# Design review: a minibinder against 4'-phosphopantetheinyl transferase gsp

The target is the 4'-phosphopantetheinyl transferase gsp from Aneurinibacillus migulanus.

Target sequence: MIEMLFVKVPNEIDRHVFNFLSSNVSKEKQQAFVRYVNVKDAYRSLLGELLIRKYLIQVLNIPNENILFRKNEYGKPFVDFDIHFNISHSDEWVVCAISNHPVGIDIERISEIDIKIAEQFFHENEYIWLQSKAQNSQVSSFFELWTIKESYIKAIGKGMYIPINSFWIDKNQTQTVIYKQNKKEPVTIYEPELFEGYKCSCCSLFSSVTNLSITKLQVQELCNLFLDSTFSENNNF

Starting binder: MFDFDKVIERLREEFKNPKKKVQAILLFKLLKRMFGTFTDDERERFLEASEDFEDEYLDDIEY

A model of the two together, with the target as the first chain:
Amino acid sequence: MIEMLFVKVPNEIDRHVFNFLSSNVSKEKQQAFVRYVNVKDAYRSLLGELLIRKYLIQVLNIPNENILFRKNEYGKPFVDFDIHFNISHSDEWVVCAISNHPVGIDIERISEIDIKIAEQFFHENEYIWLQSKAQNSQVSSFFELWTIKESYIKAIGKGMYIPINSFWIDKNQTQTVIYKQNKKEPVTIYEPELFEGYKCSCCSLFSSVTNLSITKLQVQELCNLFLDSTFSENNNF
Amino acid sequence: MFDFDKVIERLREEFKNPKKKVQAILLFKLLKRMFGTFTDDERERFLEASEDFEDEYLDDIEY
Repeated sequence: MIEMLFVKVPNEIDRHVFNFLSSNVSKEKQQAFVRYVNVKDAYRSLLGELLIRKYLIQVLNIPNENILFRKNEYGKPFVDFDIHFNISHSDEWVVCAISNHPVGIDIERISEIDIKIAEQFFHENEYIWLQSKAQNSQVSSFFELWTIKESYIKAIGKGMYIPINSFWIDKNQTQTVIYKQNKKEPVTIYEPELFEGYKCSCCSLFSSVTNLSITKLQVQELCNLFLDSTFSENNNF
Repeated sequence: MFDFDKVIERLREEFKNPKKKVQAILLFKLLKRMFGTFTDDERERFLEASEDFEDEYLDDIEY
């Protein structure tokens, strides 16, 4: 099973809310937020970590103070618990995937792009497929491929050492298939249609995943998680 | 065929244009995904460009 959690970034940033939520992550991460040029980018990063902390606290019963985020040798974040996760954000959305198996997730806002860029970066078969799409579908099809490819690379967790054109996504079958060196990759791919104007893909490195559980959160629910531990009692016992 | 010089120049142009922030971020992410194929000179030029880019868009780039 894969757990997907997601939250919408508020259009207007309440600095009191941001500061309160920030106090629940490490001092190192709090200090990193000071360096952000755009505070909304800091907020997306914060919300991504808080989605993972929510799961670890509520589902695995791990106290927030015991949660330590580390990075593997390629920069992918992990925790010292028997769980895999990945985080992505684009504009108004922050998403994460959590699994007992290696997992990646990617979300991208569909935006104006010259799809000829895929000739430079994607596998030849993928560029041919893109060119076969109706003109008004080519840009959305580009982001369809892009998010699947990113989710796969991020599931492997080897950073910049997997060239994006070294494998290709075959959309001409009943299920999406990944080919690498003419061999079918043993993966499960979900492409939830939850984000109007976006493409989103989740990839597990296990081919027998049967369920995707999807939970939408509000920022207030993240606040409530930490408020209940801090402000829930008015009685002295 | 991937052409590093052409792509890095396009990235610099799009980085200067605030209306193309999303395109610049996507192009940088794509270029990063070709890093394993770079020559030593291309790696140095990419890392130099990524410092400038990451100073502007800290934590927008994921592994």

All structures and binding changes described here are computed predictions, not laboratory measurements.

## The binder's tail

Trial 1 makes K6R/D60Y in the starting design, the first baseline, and computed binding holds steady. Binder Asp60 sits near the like-charged target Asp41; tyrosine removes that charge but only grazes the target's Asp41 and Arg44. Binder position 6 makes no lasting contact either way. Neither replacement is kept.

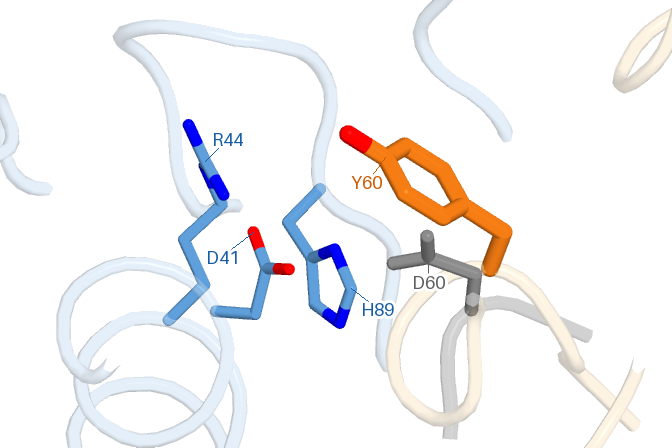
D60Y near target Asp41, Arg44 and His89, with the old side chain gray, the new one orange and target residues blue. Dashes in these pictures mark polar contacts in a single prediction; only those that persist from model to model count as bonds in the text.

Trial 2, M1Y/E56I/L58W, leaves computed binding about level. Binder Leu58 rests against target Arg35 and Tyr36, whereas none of the new side chains settles on the target. Binder Ile61 gains packing with target Ser45 and Ile87, which may compensate. The baseline stays.

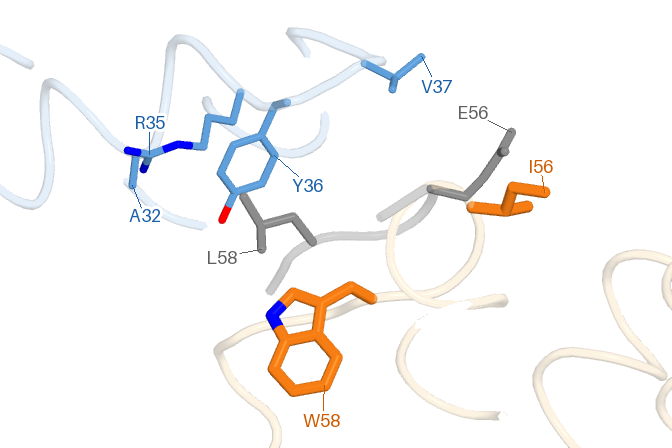
L58W and E56I near target Arg35, Tyr36 and Val37.

## The second helix and its flanking contacts

With F2L/R33Y/L58P in trial 3, computed binding goes up. Binder Arg33 forms a salt bridge with target Glu150; tyrosine hydrogen-bonds to it instead and packs among the target's Trp146, Ile153, Gly159 and Ile164. A ring with a polar tip plausibly suits this largely nonpolar site, though its effect is not isolated. Binder Leu2 and Pro58 retain contact with target Phe121 and Tyr36, respectively. All three replacements enter the baseline.

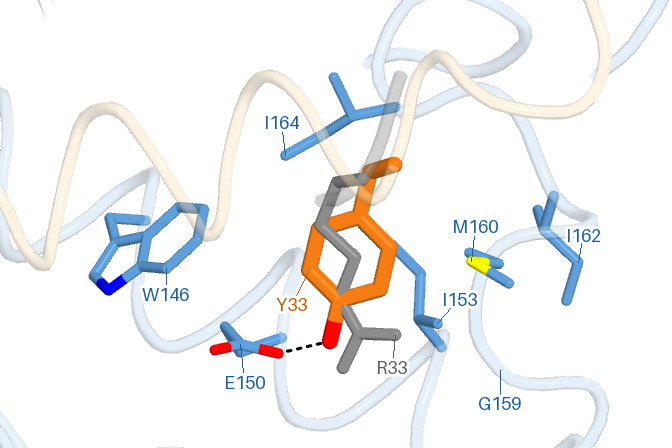
R33Y among target Trp146, Glu150, Ile153 and Ile164.

Trial 4 tests M1K/R45D/D59A, and computed binding goes down sharply. Binder Ala59 gives up aspartate's hydrogen bond to target His89 but also removes a negative charge beside target Asp41. The other new side chains make no steady contact. Elsewhere, binder Leu2 and Val7 leave target Phe121, and binder Arg10 loses its salt bridge to target Asp114, so a disturbed amino-terminal region may be responsible. The set is dropped.

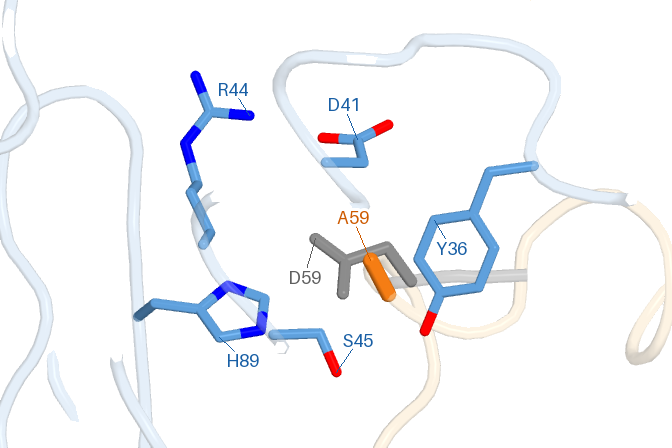
D59A beside target Tyr36, Asp41 and His89.

In trial 5, V7Q/K21R/L30A, computed binding goes up, giving a new baseline. Binder Leu30 touches target Ile117, Phe121, Phe122 and Trp146; alanine keeps only Phe121 and Trp146. Meanwhile binder Leu26 gains target Phe143 and binder Met34 gains target Ile164, suggesting that a smaller side chain lets the helix seat better. The other replacements may contribute: binder Gln7 stays on target Phe121, and binder Arg21 brushes target Asp41.

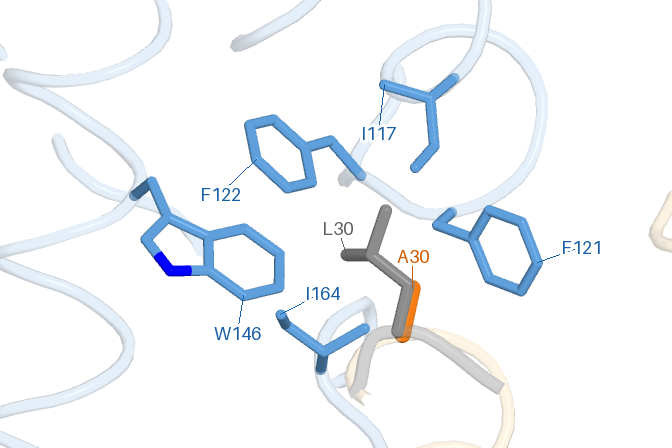
L30A facing target Ile117, Phe121, Phe122 and Trp146.

Trial 6 applies A30L/F35Y, and computed binding goes down. Binder Leu30 recovers its broad packing, but binder Leu26 loses target Ile113 and Phe143, as though bulk at one turn lifts the neighboring turn. Binder Tyr35 also keeps target Met160 while losing target Tyr161, so the cause is not isolated. The baseline retains Ala30 and Phe35.

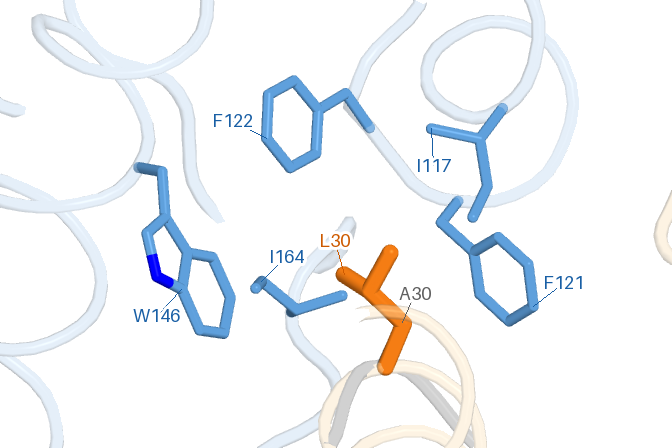
A30L facing target Ile117, Phe121, Trp146 and Ile164.

After V22P/D59A in trial 7, computed binding goes up slightly. Binder Pro22, near the helix's start where proline is often tolerated, keeps target Ser111 but loses target Ile113. Binder Ala59 still lies against target Tyr36 and Asp41, and relief of charge repulsion may outweigh its lost hydrogen bond to target His89. Both are carried forward, and D59A alone looks unlikely to explain trial 4.

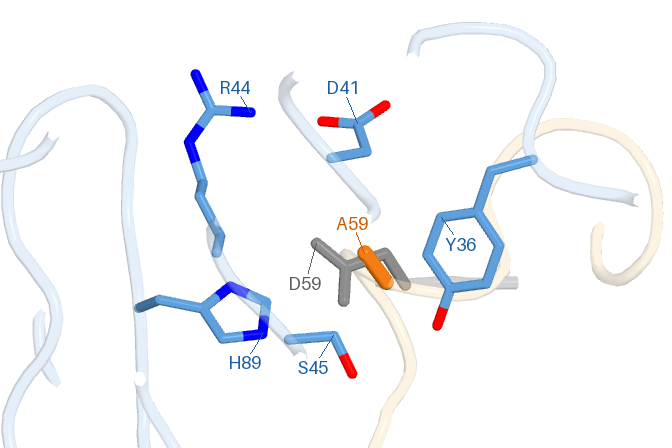
D59A with target Tyr36, Asp41, Arg44 and His89.

## The patch around target Met160

Trial 8 introduces K20N/F35Y/D52E, with computed binding essentially unchanged. Binder Tyr35 covers target Met160 as phenylalanine does and also reaches target Tyr161, while binder positions 20 and 52 stay off the interface. The added hydroxyl seems tolerated, pointing to Leu30 as the likelier liability in trial 6. Nothing is adopted.

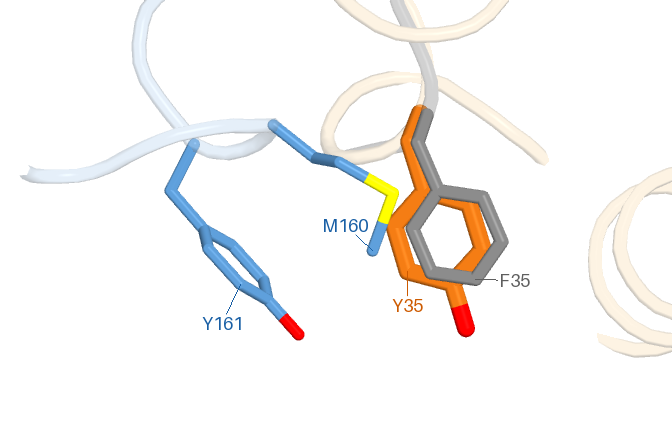
F35Y next to target Met160 and Tyr161.

Under K32Y/F35K in trial 9, computed binding goes down. The baseline's Lys32 and Phe35 both lean on target Met160. Binder Tyr32 contacts target Gly159 instead, and binder Lys35 still touches the methionine but offers a flexible, charged chain in place of a ring. Poorer cover of that nonpolar side chain is a reasonable explanation. Both are discarded.

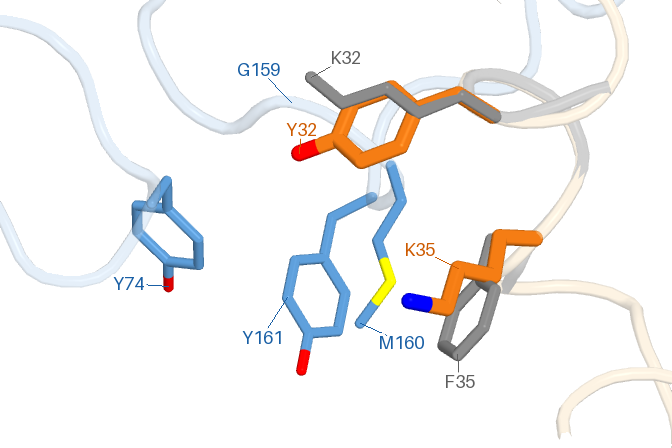
K32Y and F35K around target Gly159, Met160 and Tyr161.

## The helix face along target Ile113, Phe121 and Trp146

Trial 10 makes R21L/Q23R/M34L, and computed binding goes down steeply. The baseline's Arg21 forms a salt bridge with target Asp41, which leucine cannot make. Binder Arg23 loses glutamine's packing on target Ile113 and its hydrogen bond to the backbone of target Asp114, while binder Leu34 lacks methionine's contact with target Pro163. Any of these losses could matter, and the baseline stands.

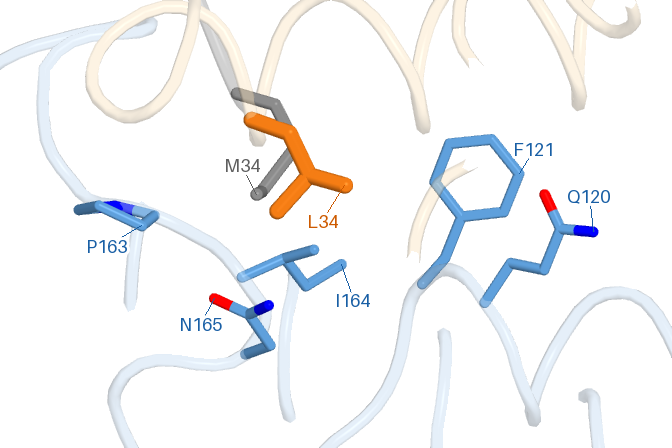
M34L among target Phe121, Pro163, Ile164 and Asn165.

For R21Y/A30Y/F35L in trial 11, computed binding goes down by a large margin. Binder Tyr30 loses target Trp146 and meets target Gln120 and Ile164, while binder Leu2 and Gln7 come off target Phe121. This fits crowding at position 30, although the salt bridge to target Asp41 also disappears. Binder Leu35 still touches target Met160. None is kept.

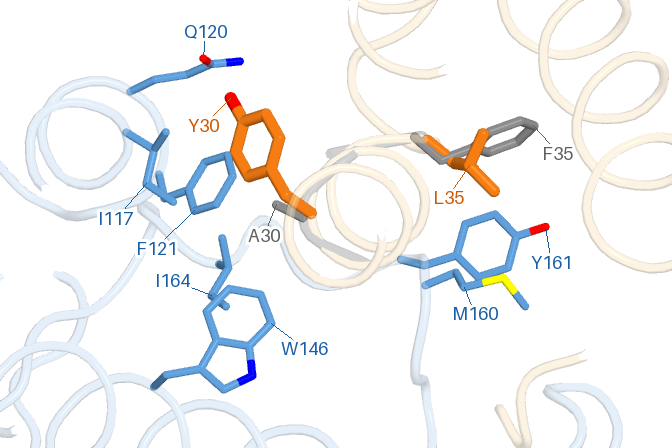
A30Y and F35L with target Gln120, Phe121, Trp146 and Met160.

Trial 12, M1T/Q23M/L26Y, sends computed binding down. Binder Tyr26 hydrogen-bonds to target Glu108 but lacks leucine's contact with target Phe142. Binder Met23 trades the hydrogen bond to target Asp114's backbone for extra packing, and binder Thr1 has no steady partner. The new contacts apparently do not repay those lost, and the baseline remains.

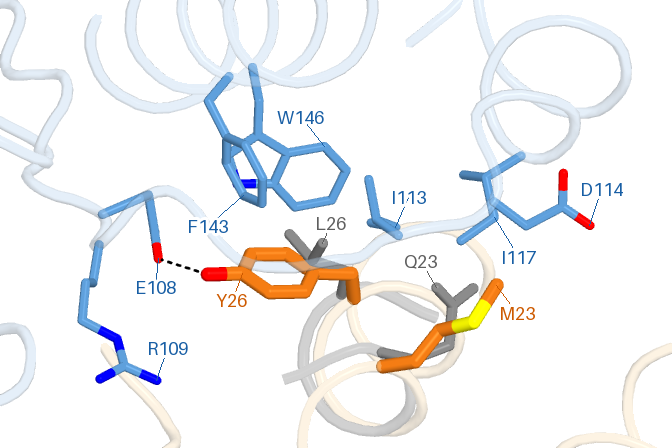
L26Y and Q23M near target Glu108, Ile113, Asp114 and Trp146.

When trial 13 applies M1K/Q23K, computed binding goes down. Binder position 1 only skims target Gln120 before and after, making position 23 the likelier cause. Lysine there still touches target Ile113 but, like arginine and methionine, misses the backbone hydrogen bond. Binder Arg10 also loses its salt bridge with target Asp114. The pair is set aside.

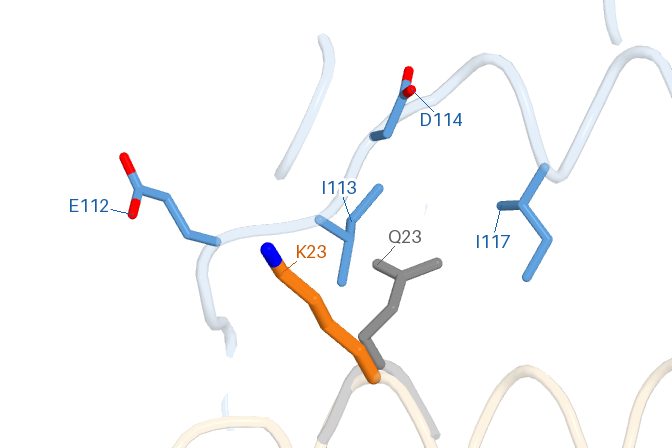
Q23K beside target Ile113, Asp114 and Ile117.

## The edges of the interface

Trial 14 tries A59W/Y63W, and computed binding goes down. Binder Trp63 extends tyrosine's footprint to target Tyr74, Lys158 and Gly159 and hydrogen-bonds to the backbone of target Gly75. Binder Trp59, however, loses alanine's hold on target Tyr36 and Asp41, and binder Arg21 loses its salt bridge. The added bulk may rearrange the tail at a net cost. Neither is retained.

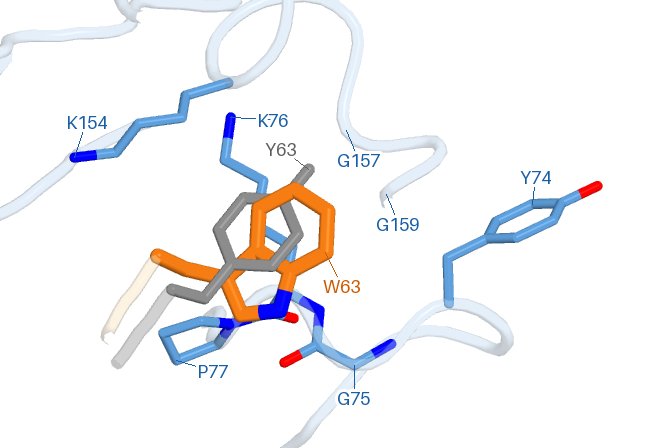
Y63W against target Tyr74, Gly75, Pro77 and Lys154.

With L2K/Q7N/R21Y in trial 15, computed binding goes down. The binder's Lys2 and Asn7 both abandon target Phe121, and its Tyr21 forfeits the salt bridge to target Asp41. Binder Met1 moves onto Phe121 and binder Asn7 hydrogen-bonds to target Gln120, seemingly without making up the difference. The baseline is unchanged.

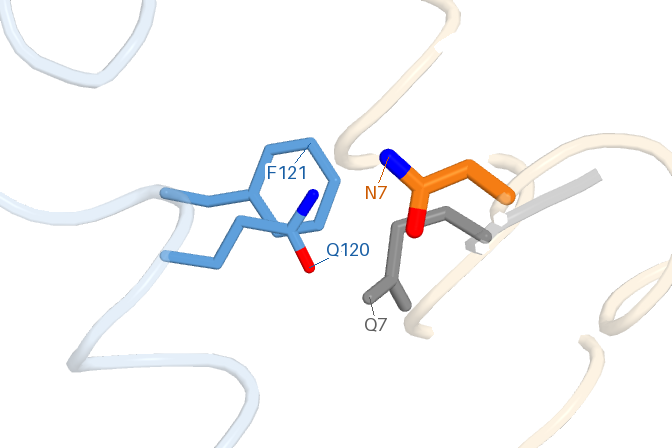
Q7N near target Gln120 and Phe121.

In trial 16, F35Y/A59D, computed binding goes down slightly. Binder Asp59 gains a salt bridge with target Arg44 and a hydrogen bond to target His89, but returns a negative charge beside target Asp41, which loses its pairing with binder Arg21. Binder Tyr35 adds target Tyr161 as in trial 8, so the aspartate is the more probable cause. Neither replacement is adopted.

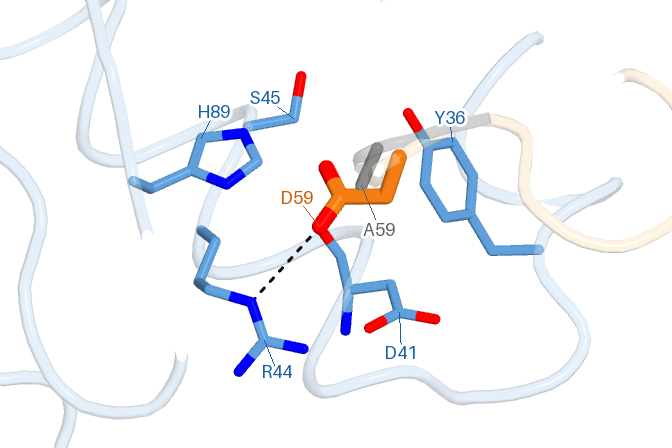
A59D among target Asp41, Arg44 and His89.

## The interface as a whole

The best design comes from trial 7 and carries F2L/V7Q/K21R/V22P/L30A/R33Y/L58P/D59A. Its computed binding is far above the start's, and its interface is confidently predicted.

Final binder: MLDFDKQIERLREEFKNPKKRPQAILLFKALKYMFGTFTDDERERFLEASEDFEDEYPADIEY

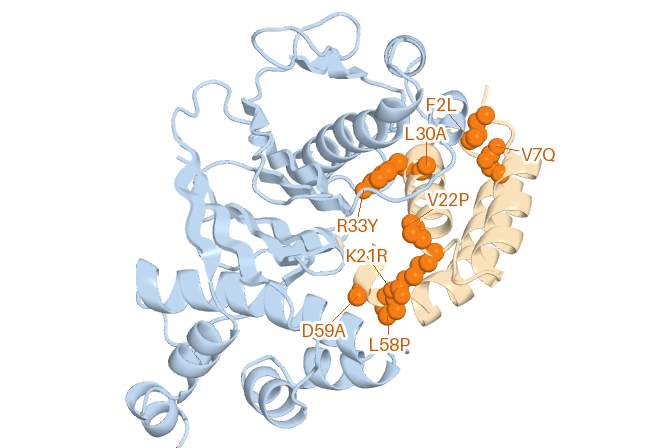
The final complex, with the target pale blue, the binder pale orange and side chains that differ from the start as orange spheres.

Because replacements come in groups, individual preferences are inferences. The predictions favor an interface carried by the binder's second helix: glutamine at 23 for target Asp114's backbone, leucine at 26 and a small residue at 30 against the target's aromatic patch, and tyrosine at 33 for target Glu150. Binder Met34 packs around target Pro163, binder Lys32 and an aromatic ring at 35 cover target Met160, and the never-varied binder Lys29 pairs with target Glu108 and Glu150.

At the edges, they favor keeping binder Leu2 and Gln7 on target Phe121, with arginine at 21 and a small, neutral residue at 59 facing target Asp41. They disfavor bulk at binder positions 30 and 59, and extra local contacts that come at the expense of the helix's existing packing and polar bonds.